# Minibinder variants against a Bacteroidota fibronectin type-III domain-containing protein

A surface rich in charged side chains and loops poses a chemical problem: a binder must replace the water around those groups with suitable partners while finding enough nonpolar surface to pack against. The site on this fibronectin type-III domain-containing protein from Bacteroidota mixes acidic and basic residues with prolines and tyrosines. All structures and effects on binding described here came from computational prediction, not from experiment.

Target sequence: MKKIVFYITVCSLIFFCGCYDDSPIESKPGESINPVTNLQANIRDGEEEIIVLNWDLPSDYPEDVIEPVSVHIQVKIDGRREGGDIVIDSAPETYTYTPYDESRNYSFTVKVLASVETSEPYESDLRYSLGETVNL

Starting binder, 90 residues: DEDDELLEAILELAKKDGLEPLSPYVNKKDGIIRVSLESDNATVDGKIFKKDGKYVVVMVEDKHNHTAHAEAKSKDSVLDKYIEYAKKAQ

Backbone model:
């Protein structure tokens, strides 16, 4: 009788303690931002150490997006991230990367990054598109 | 001051866990600290501020736009939550 009551009480306390974990509180995602299109990476003619990225930004954005958008670029060299990500403001459609070493493999992942309108202080004011990747 | 100390603390904690801080920024007028954290697979943006006697962090990760917030009474606790989120996003 007493041992059974102790097990029930202990289980109840453990259950309450589990409900108090301090995990982040998730928010609903906003409407998706279309990815960039026509992403290309080319070596600049006459300057073999320079890579030129070009892309087209989406023609339309969700209503809560604050333009101009930024672009977020992740660079991987031989499968490893190199340096910090690159963020370019003011609706860019090109970026020049240097130095290019032809003996190494480059991967560029390009995402739209936008500020978004929010009325709630606990909601994110940023949104990313899905990435487009080009390899060189 | 307290905002600068909090930013320095997040920078130090992030580097210990193999996360590269990006674009650290302090808006002293509004009491807002921003810093992105990244590693091989994801970038997480974090906005940290005080509200109603608590520290709050609002977070987004770039792979799926997973968004979340966390709060704690101590700055150390809210920073630990941001670091844990950023590590899980990788």
């Amino acid at each position: 009788m007493k041992k059974i009551v102790f097990y029930i009480t202990v289980c109840s306390l453990i259950f309450f303690c589990g409900c108090y974990d301090d995990s982040p509180i998730e928010s609903k995602p906003g409407e998706s931002i279309n990815p960039v299109t026509n992403l290309q990476a080319n070596i600049r003619d006459g300057e073999e150490e320079i890579i030129v990225l070009n892309w087209d930004l989406p023609s339309d954005y969700p209503e809560d997006v604050i333009e101009p958008v930024s672009v977020h670029i992740q660079v991987k060299i031989d499968g490893r991230r190199e340096g910090g990500d690159i963020v370019i403001d003011s609706a860019p459609e090109t970026y020049t990367y240097t130095p290019y070493d032809e003996s190494r493999n480059y991967s560029f992942t390009v995402k739209v990054l936008a500020s978004v309108e929010t009325s709630e202080p606990y909601e994110s004011d940023l949104r990313y598109s899905l990435g487009e990747t080009v390899n060189l | 001051d307290e905002d600068d100390e909090l930013l320095e603390a997040i920078l130090e904690l992030a580097k210990k866990d193999g996360l590269e801080p990006l674009s650290p920024y302090v808006n002293k007028k509004d009491g807002i600290i921003r810093v992105s954290l990244e590693s091989d697979n994801a970038t997480v943006d974090g906005k940290i501020f005080k509200k109603d006697g608590k520290y709050v962090v609002v977070m987004v990760e770039d792979k799926h736009n997973h968004t979340a917030h966390a709060e704690a009474k101590s700055k150390d606790s809210v920073l630990d939550k941001y670091i844990e989120y950023a590590k899980k996003a990788q």

Each variant was made from the best design so far and compared with it. The headings name changes to the binder. These came in pairs, so neither member of a pair could be credited alone.

## Methionine in place of Val58, isoleucine in place of Lys81

This variant ranked far lower than the starting design and was dropped. Met58, in binder strand 5, touched the same target residues as valine: Tyr122, Glu123 and Ser124. Ile81, in helix 2, stayed against target Asp22 and added Pro24. Nearby, binder Phe49 lost target Tyr122. The longer methionine may have disturbed this packing, and isoleucine offered the aspartate no countercharge.

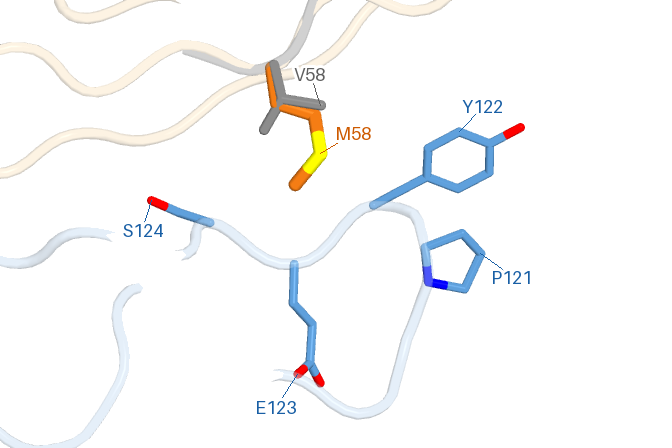
Methionine in place of Val58 beside target Tyr122, Glu123 and Ser124, with the old side chain gray, the new one orange and target residues blue. Each close-up shows one of several predicted models, with close polar atoms joined by dashes; the text counts only contacts that most of the models share.

## Arginine in place of Ser23, tyrosine in place of Thr67

The modelled interface improved, and this became the best design so far. In a binder loop, Ser23 had made no lasting contact, whereas arginine formed a salt bridge with target Asp85, packed against Val87 and hydrogen-bonded to Tyr128. In strand 6, Tyr67 kept threonine's backbone pairing with target Ser27 and its contact with Ser124, while reaching Pro29 and Glu123 too. Both larger side chains plausibly helped by covering unused surface.

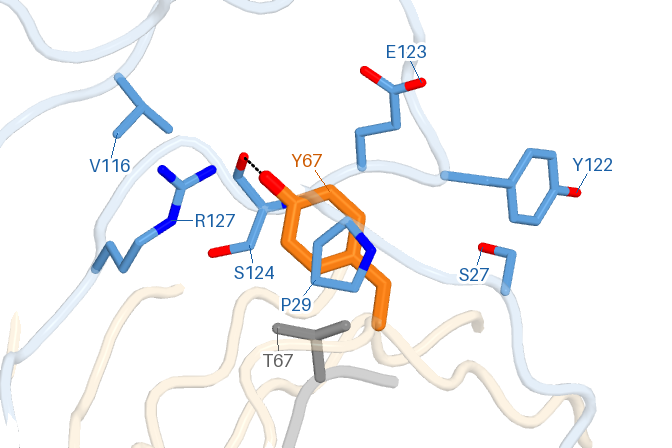
Tyrosine in place of Thr67, with target Ser27, Pro29, Glu123 and Ser124.

## Tyrosine in place of Glu38, leucine in place of Asp62

By the model, this variant was much less likely to bind. Tyr38, in strand 3, traded a hydrogen bond to target His72 for packing against His72, Arg81 and Asp85. In a binder loop, Leu62 lay against target Leu126 and Tyr128 but could not reproduce aspartate's salt bridge with Lys111. The binder shifted, and its Arg23 lost the salt bridge with target Asp85. Added nonpolar contact apparently could not replace these charge pairs.

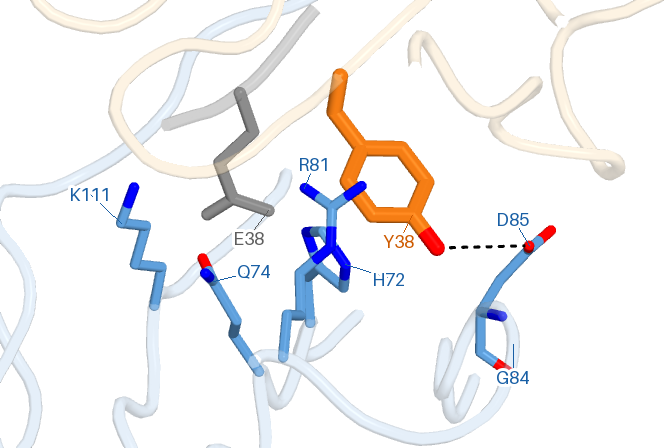
Tyrosine in place of Glu38, with target His72, Arg81 and Asp85.

## Tyrosine in place of Phe49, arginine in place of Lys81

The ranking was essentially unchanged, so neither change was kept. Tyr49, in strand 4, rested on target Pro121 as phenylalanine had. Arg81 exchanged a hydrogen bond to the backbone of target Asp22 for a salt bridge with that residue and a bond to the Ser23 backbone. Binder Lys51 and Val56 lost target Tyr122, perhaps offsetting any gain.

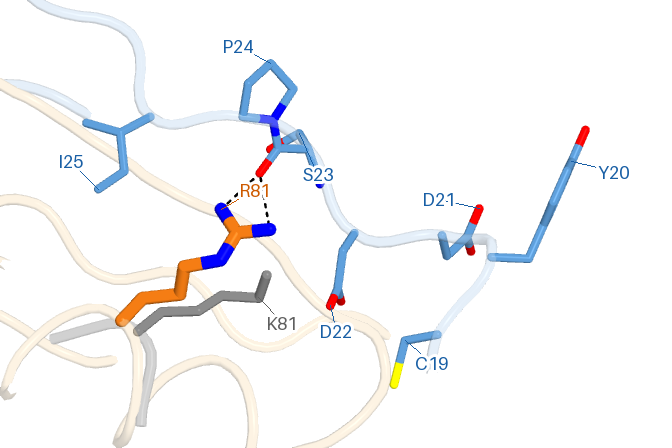
Arginine in place of Lys81, near target Asp22 and Ser23.

## Serine in place of Arg23, serine in place of Tyr67

These changes were computed to be strongly unfavorable. Ser23 gave up arginine's contacts with target Asp85, Val87 and Tyr128. Ser67 retained the backbone pairing with target Ser27 but no longer packed against Pro29, Glu123 or Ser124. The result supported the idea that at least one of the larger side chains had been contributing.

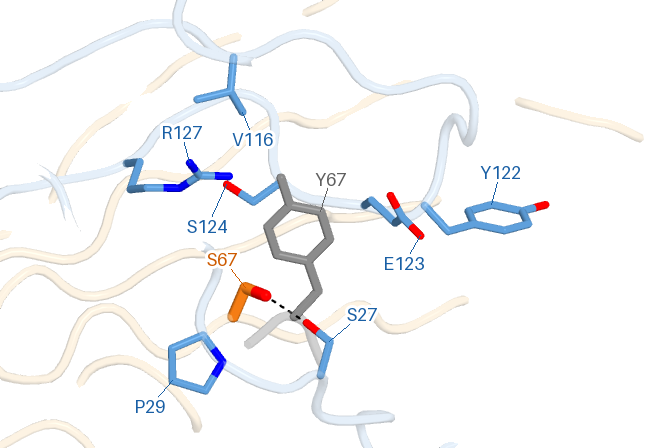
Serine in place of Tyr67, with target Ser27, Pro29, Glu123 and Ser124.

## Histidine in place of Val58, arginine in place of Glu84

The modelled interface deteriorated sharply. His58 hydrogen-bonded to the backbone of target Tyr122 but lost valine's packing across Tyr122, Glu123 and Ser124. Arg84, in helix 2, only grazed target Tyr20, where glutamate had made no stable contact. Binder Arg23 also lost its salt bridge with target Asp85 and its packing on Val87. A polar ring seemed a poor substitute for the compact valine.

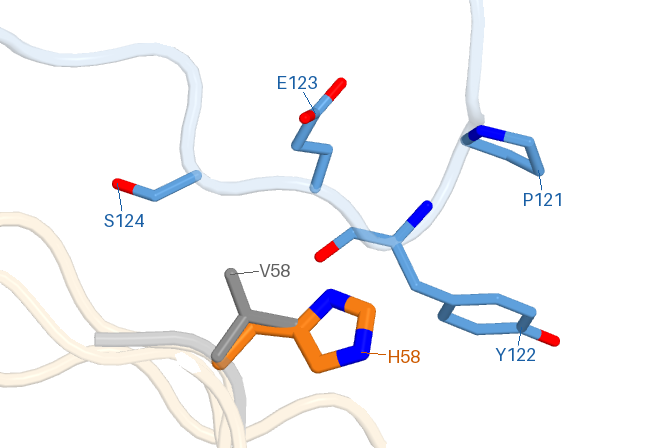
Histidine in place of Val58, with target Pro121 through Ser124.

## Tyrosine in place of Asn65, methionine in place of His66

This pair in strand 6 ranked much lower. Asn65 had hydrogen-bonded to target Ser32 and packed against Ser32 and Arg127. Tyrosine lost that bond and the Arg127 contact, gaining backbone pairing with Gly30 and contact with Leu130. Met66 kept histidine's contacts with target Lys28 and Pro29 and added Ser27. Losing the small amide may have mattered, though the contacts did not explain so large a drop.

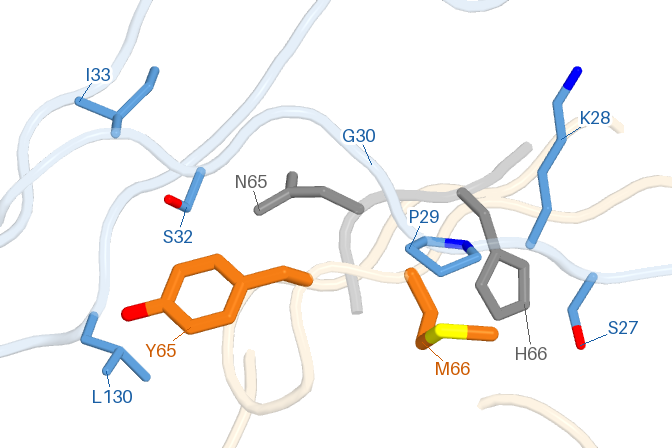
Tyrosine in place of Asn65 and methionine in place of His66, with target Lys28, Pro29, Gly30, Ser32 and Leu130.

## Methionine in place of Arg23, aspartate in place of His66

The model made this variant far less likely to bind. Met23 packed against target His72, Asp85, Val87 and Leu113 and made a backbone hydrogen bond to Asp85, but lacked arginine's salt bridge and its bond to Tyr128. Asp66 merely brushed target Lys28, Pro29 and Gly30, and binder Tyr67 lost Pro29. Both the missing polar group at 23 and the thinner packing at 66 could have contributed.

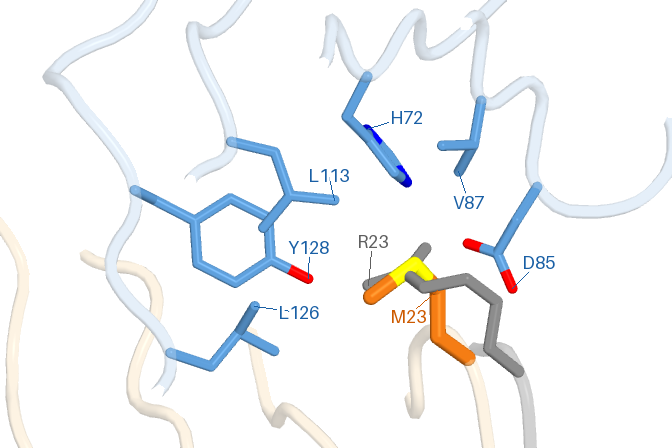
Methionine in place of Arg23, with target His72, Asp85, Val87 and Leu113.

## Tyrosine in place of Phe49, isoleucine in place of Val58

The variant ranked lower. Tyr49 made only glancing contact with target Pro121 and Tyr122, while Ile58 kept Tyr122 but lost Glu123 and Ser124. Since Tyr49 had already appeared in a neutral variant, isoleucine was the likelier cause, suggesting little room for even one extra carbon at 58.

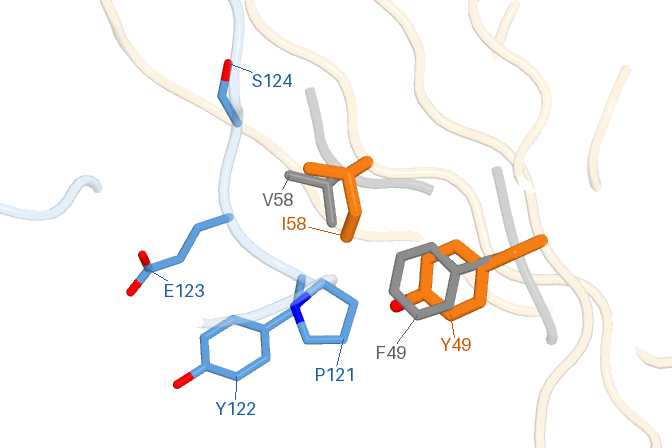
Isoleucine in place of Val58 and tyrosine in place of Phe49, with target Pro121 through Ser124.

## Asparagine in place of Asp17, glutamine in place of Glu38

Removing these two negative charges was computed to be favorable, and both changes were carried forward. Position 17, in helix 1, had no persistent target contact before or after. Gln38 gave up glutamate's hydrogen bond to target His72, packed against Arg81 and Gly84, and bonded to the Asp85 backbone. A neutral amide can donate hydrogen bonds and avoids repelling aspartate, which may explain the gain. Binder Thr43 also bonded to target Asp85, while Arg23 switched from a salt bridge with it to a bond with its backbone.

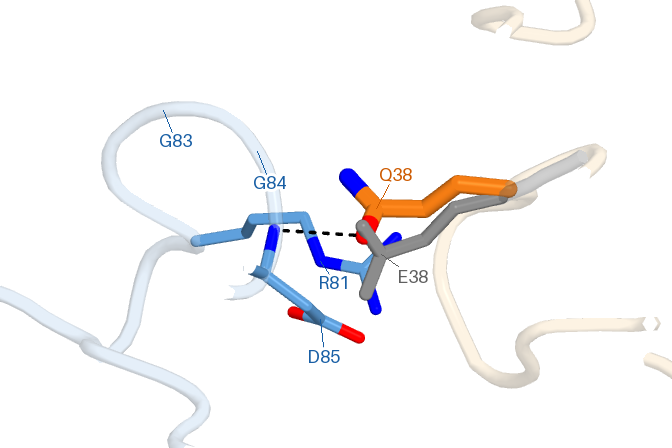
Glutamine in place of Glu38, with target Arg81, Gly83, Gly84 and Asp85, and the old binder laid onto the new pose.

## Asparagine in place of Thr43, tryptophan in place of His64

The modelled interface neither improved nor deteriorated appreciably, and the variant was set aside. Asn43, in strand 4, lost threonine's hydrogen bond to target Asp85 and only skimmed His72, Asp85 and Tyr128. Neither residue at loop position 64 engaged the target consistently. The threonine bond therefore looked dispensable.

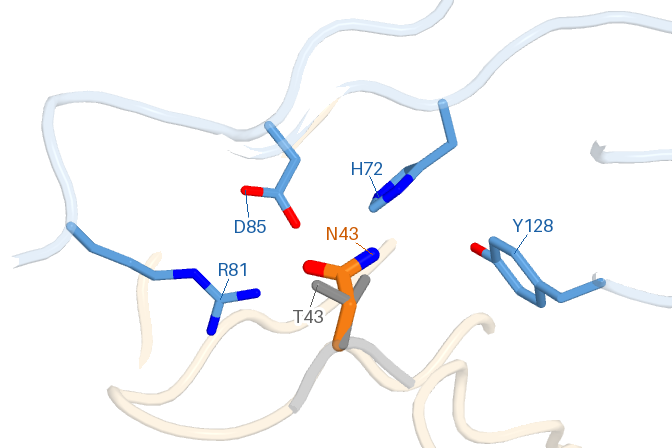
Asparagine in place of Thr43, with target His72, Asp85 and Tyr128.

## Lysine in place of Asn65, arginine in place of Tyr67

This variant fell far below the best design so far in the ranking. Asn65 had by then been packing against target Arg127 and Tyr128 and bonding to the Tyr128 backbone; lysine engaged Gly30 and Ser32 instead. Arg67 formed a salt bridge with target Glu123, but lost tyrosine's packing and put its positive charge near Lys28. The new charge pair probably could not offset that repulsion and the lost contacts.

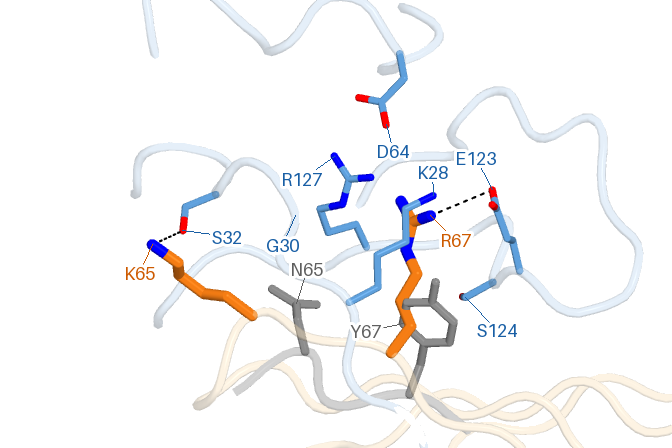
Arginine in place of Tyr67 and lysine in place of Asn65, with target Lys28, Gly30, Ser32, Glu123 and Arg127.

## Threonine in place of Tyr67, lysine in place of His69

By the model, binding was about as likely as before, so the pair was not adopted. Thr67 retained only target Ser124, and Lys69, also in strand 6, only Tyr122. Backbone pairing with target Ser27 and Ile25 disappeared, as did the salt bridge from binder Asp62 to target Lys111. The contacts did not explain why these losses were tolerated, but an aromatic residue at 67 was evidently not essential.

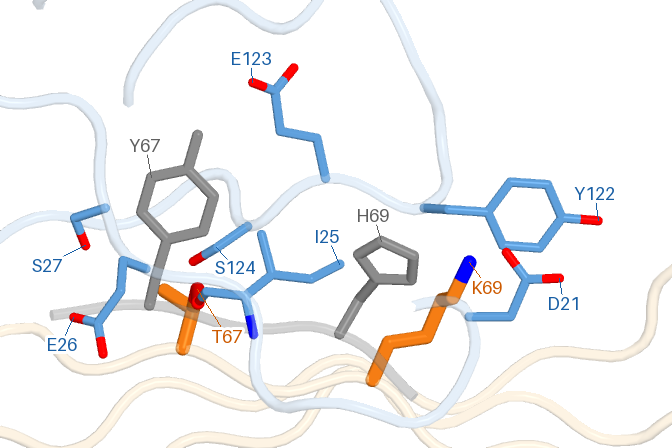
Threonine in place of Tyr67 and lysine in place of His69, with target Ile25, Ser27, Tyr122 and Ser124.

## Tryptophan in place of Ser39, tyrosine in place of Asp62

Here the modelled interface deteriorated greatly. The backbone of loop residue Ser39 had bonded to target Arg81; tryptophan only lightly touched Lys111. Tyr62 abandoned aspartate's bonds to target Lys111 for contacts with Lys28, Arg127 and the Leu126 backbone. The binder moved, and its Arg23 and Gln38 both lost the target Asp85 backbone. The bulky rings may not have fitted the original arrangement.

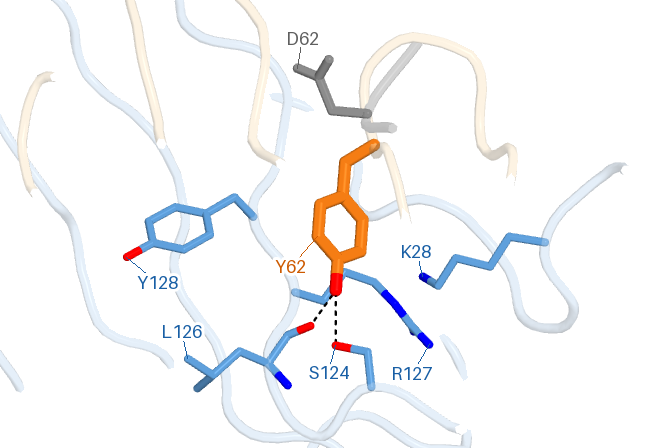
Tyrosine in place of Asp62, with target Lys28, Leu126, Arg127 and Tyr128, and the old binder laid onto the new pose.

## Lysine in place of Glu61, tyrosine in place of Lys81

The computed effect was roughly neutral, and neither change was retained. In strand 5, Glu61 had just grazed target Tyr128, whereas lysine formed a salt bridge with Glu26. Tyr81 lost lysine's salt bridge and hydrogen bond with target Asp22 and found no steady partner. The gain and loss may have cancelled, or neither mattered much.

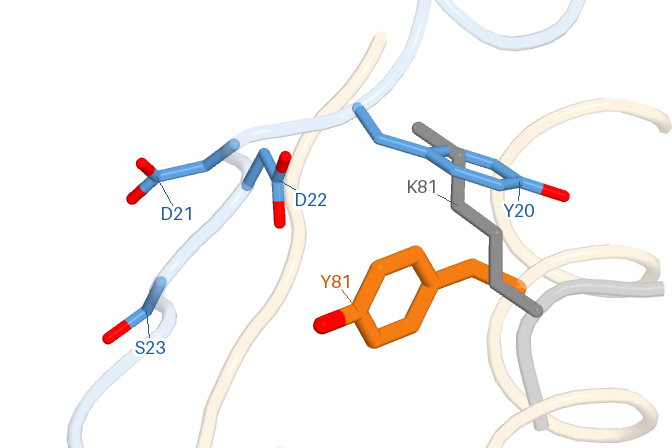
Tyrosine in place of Lys81, near target Tyr20 through Ser23.

## Arginine in place of Lys47, tryptophan in place of Tyr67

This variant ranked higher and became the best design so far. Arg47, in strand 4, kept lysine's salt bridge with target Asp125, packed against it, and added hydrogen bonds to the backbones of Pro121 and Glu123. Its guanidinium group can serve several acceptors at once, which probably suited this loop. Trp67 kept target Glu123 and Ser124, while its backbone pairing and remaining packing moved from Ser27 to Lys28. Binder Asn65 also gained backbone pairing with target Gly30.

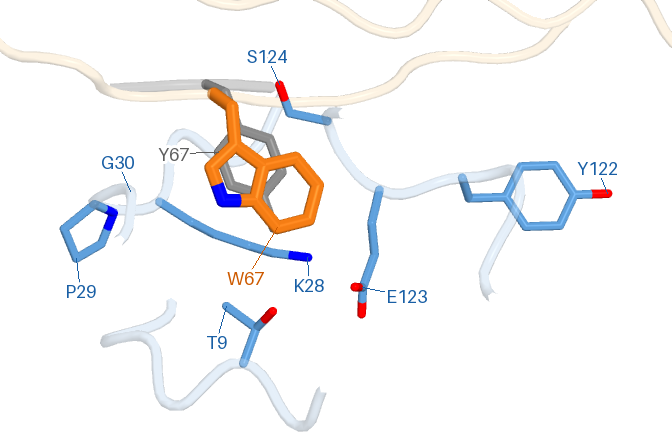
Tryptophan in place of Tyr67, with target Lys28, Glu123 and Ser124.

## Histidine in place of Thr43, methionine in place of Asp62

The pair was computed to be highly unfavorable. His43 hydrogen-bonded to target Lys111 instead of Asp85 and packed against Tyr128. Met62 lost aspartate's bonds to target Lys111 and lay against Leu126, Arg127 and Tyr128. The binder shifted, pulling its Arg23 from target Asp85 and Val87. Every replacement of Asp62 had accompanied such a shift, suggesting that this small acidic residue helped position the binder.

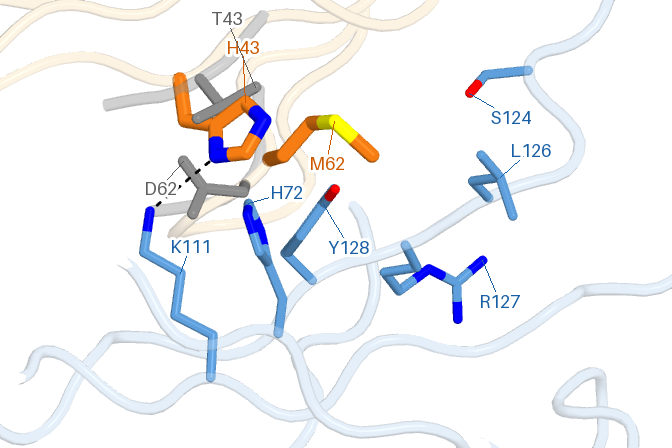
Methionine in place of Asp62 and histidine in place of Thr43, with target Lys111, Leu126, Arg127 and Tyr128, and the old binder laid onto the new pose.

## The final design

The best design overall carried Asn17, Arg23, Gln38, Arg47 and Trp67. It ranked far higher than the start, and its interface was predicted with confidence.

Final sequence: DEDDELLEAILELAKKNGLEPLRPYVNKKDGIIRVSLQSDNATVDGRIFKKDGKYVVVMVEDKHNHWAHAEAKSKDSVLDKYIEYAKKAQ

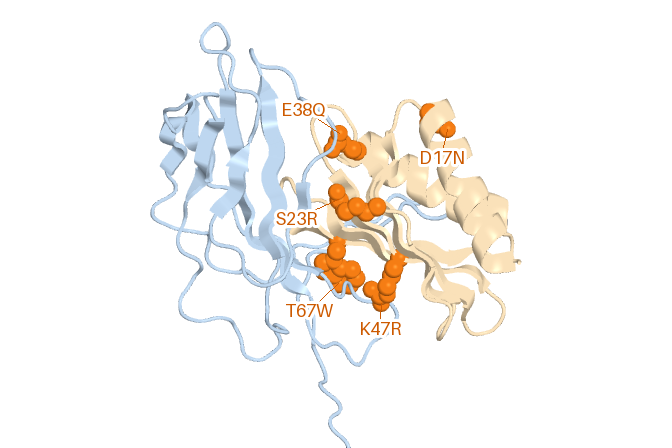
The final complex, with the target pale blue, the binder pale orange and side chains that differ from the start as orange spheres.

## What the predictions favored

Around target Arg81 to Val87, the predictions favored hydrogen-bond donors: arginine at binder position 23 and glutamine at 38, both reaching the Asp85 backbone. Along the target loop from Pro121 to Asp125, they favored arginine at 47, compact valine at 58, and a large aromatic residue at 67, although threonine there was tolerated in one pairing. Aspartate at 62, facing target Lys111, and asparagine at 65, beside target Arg127 and Tyr128, were best left alone.

The changes to avoid, each judged within a pair, were larger side chains at 58 or 65, bulky uncharged ones at 62, serine or methionine at 23, replacement of His66, and a positive charge at 67 beside target Lys28. Extra packing or a new salt bridge was not enough to improve the prediction when established contacts elsewhere were lost.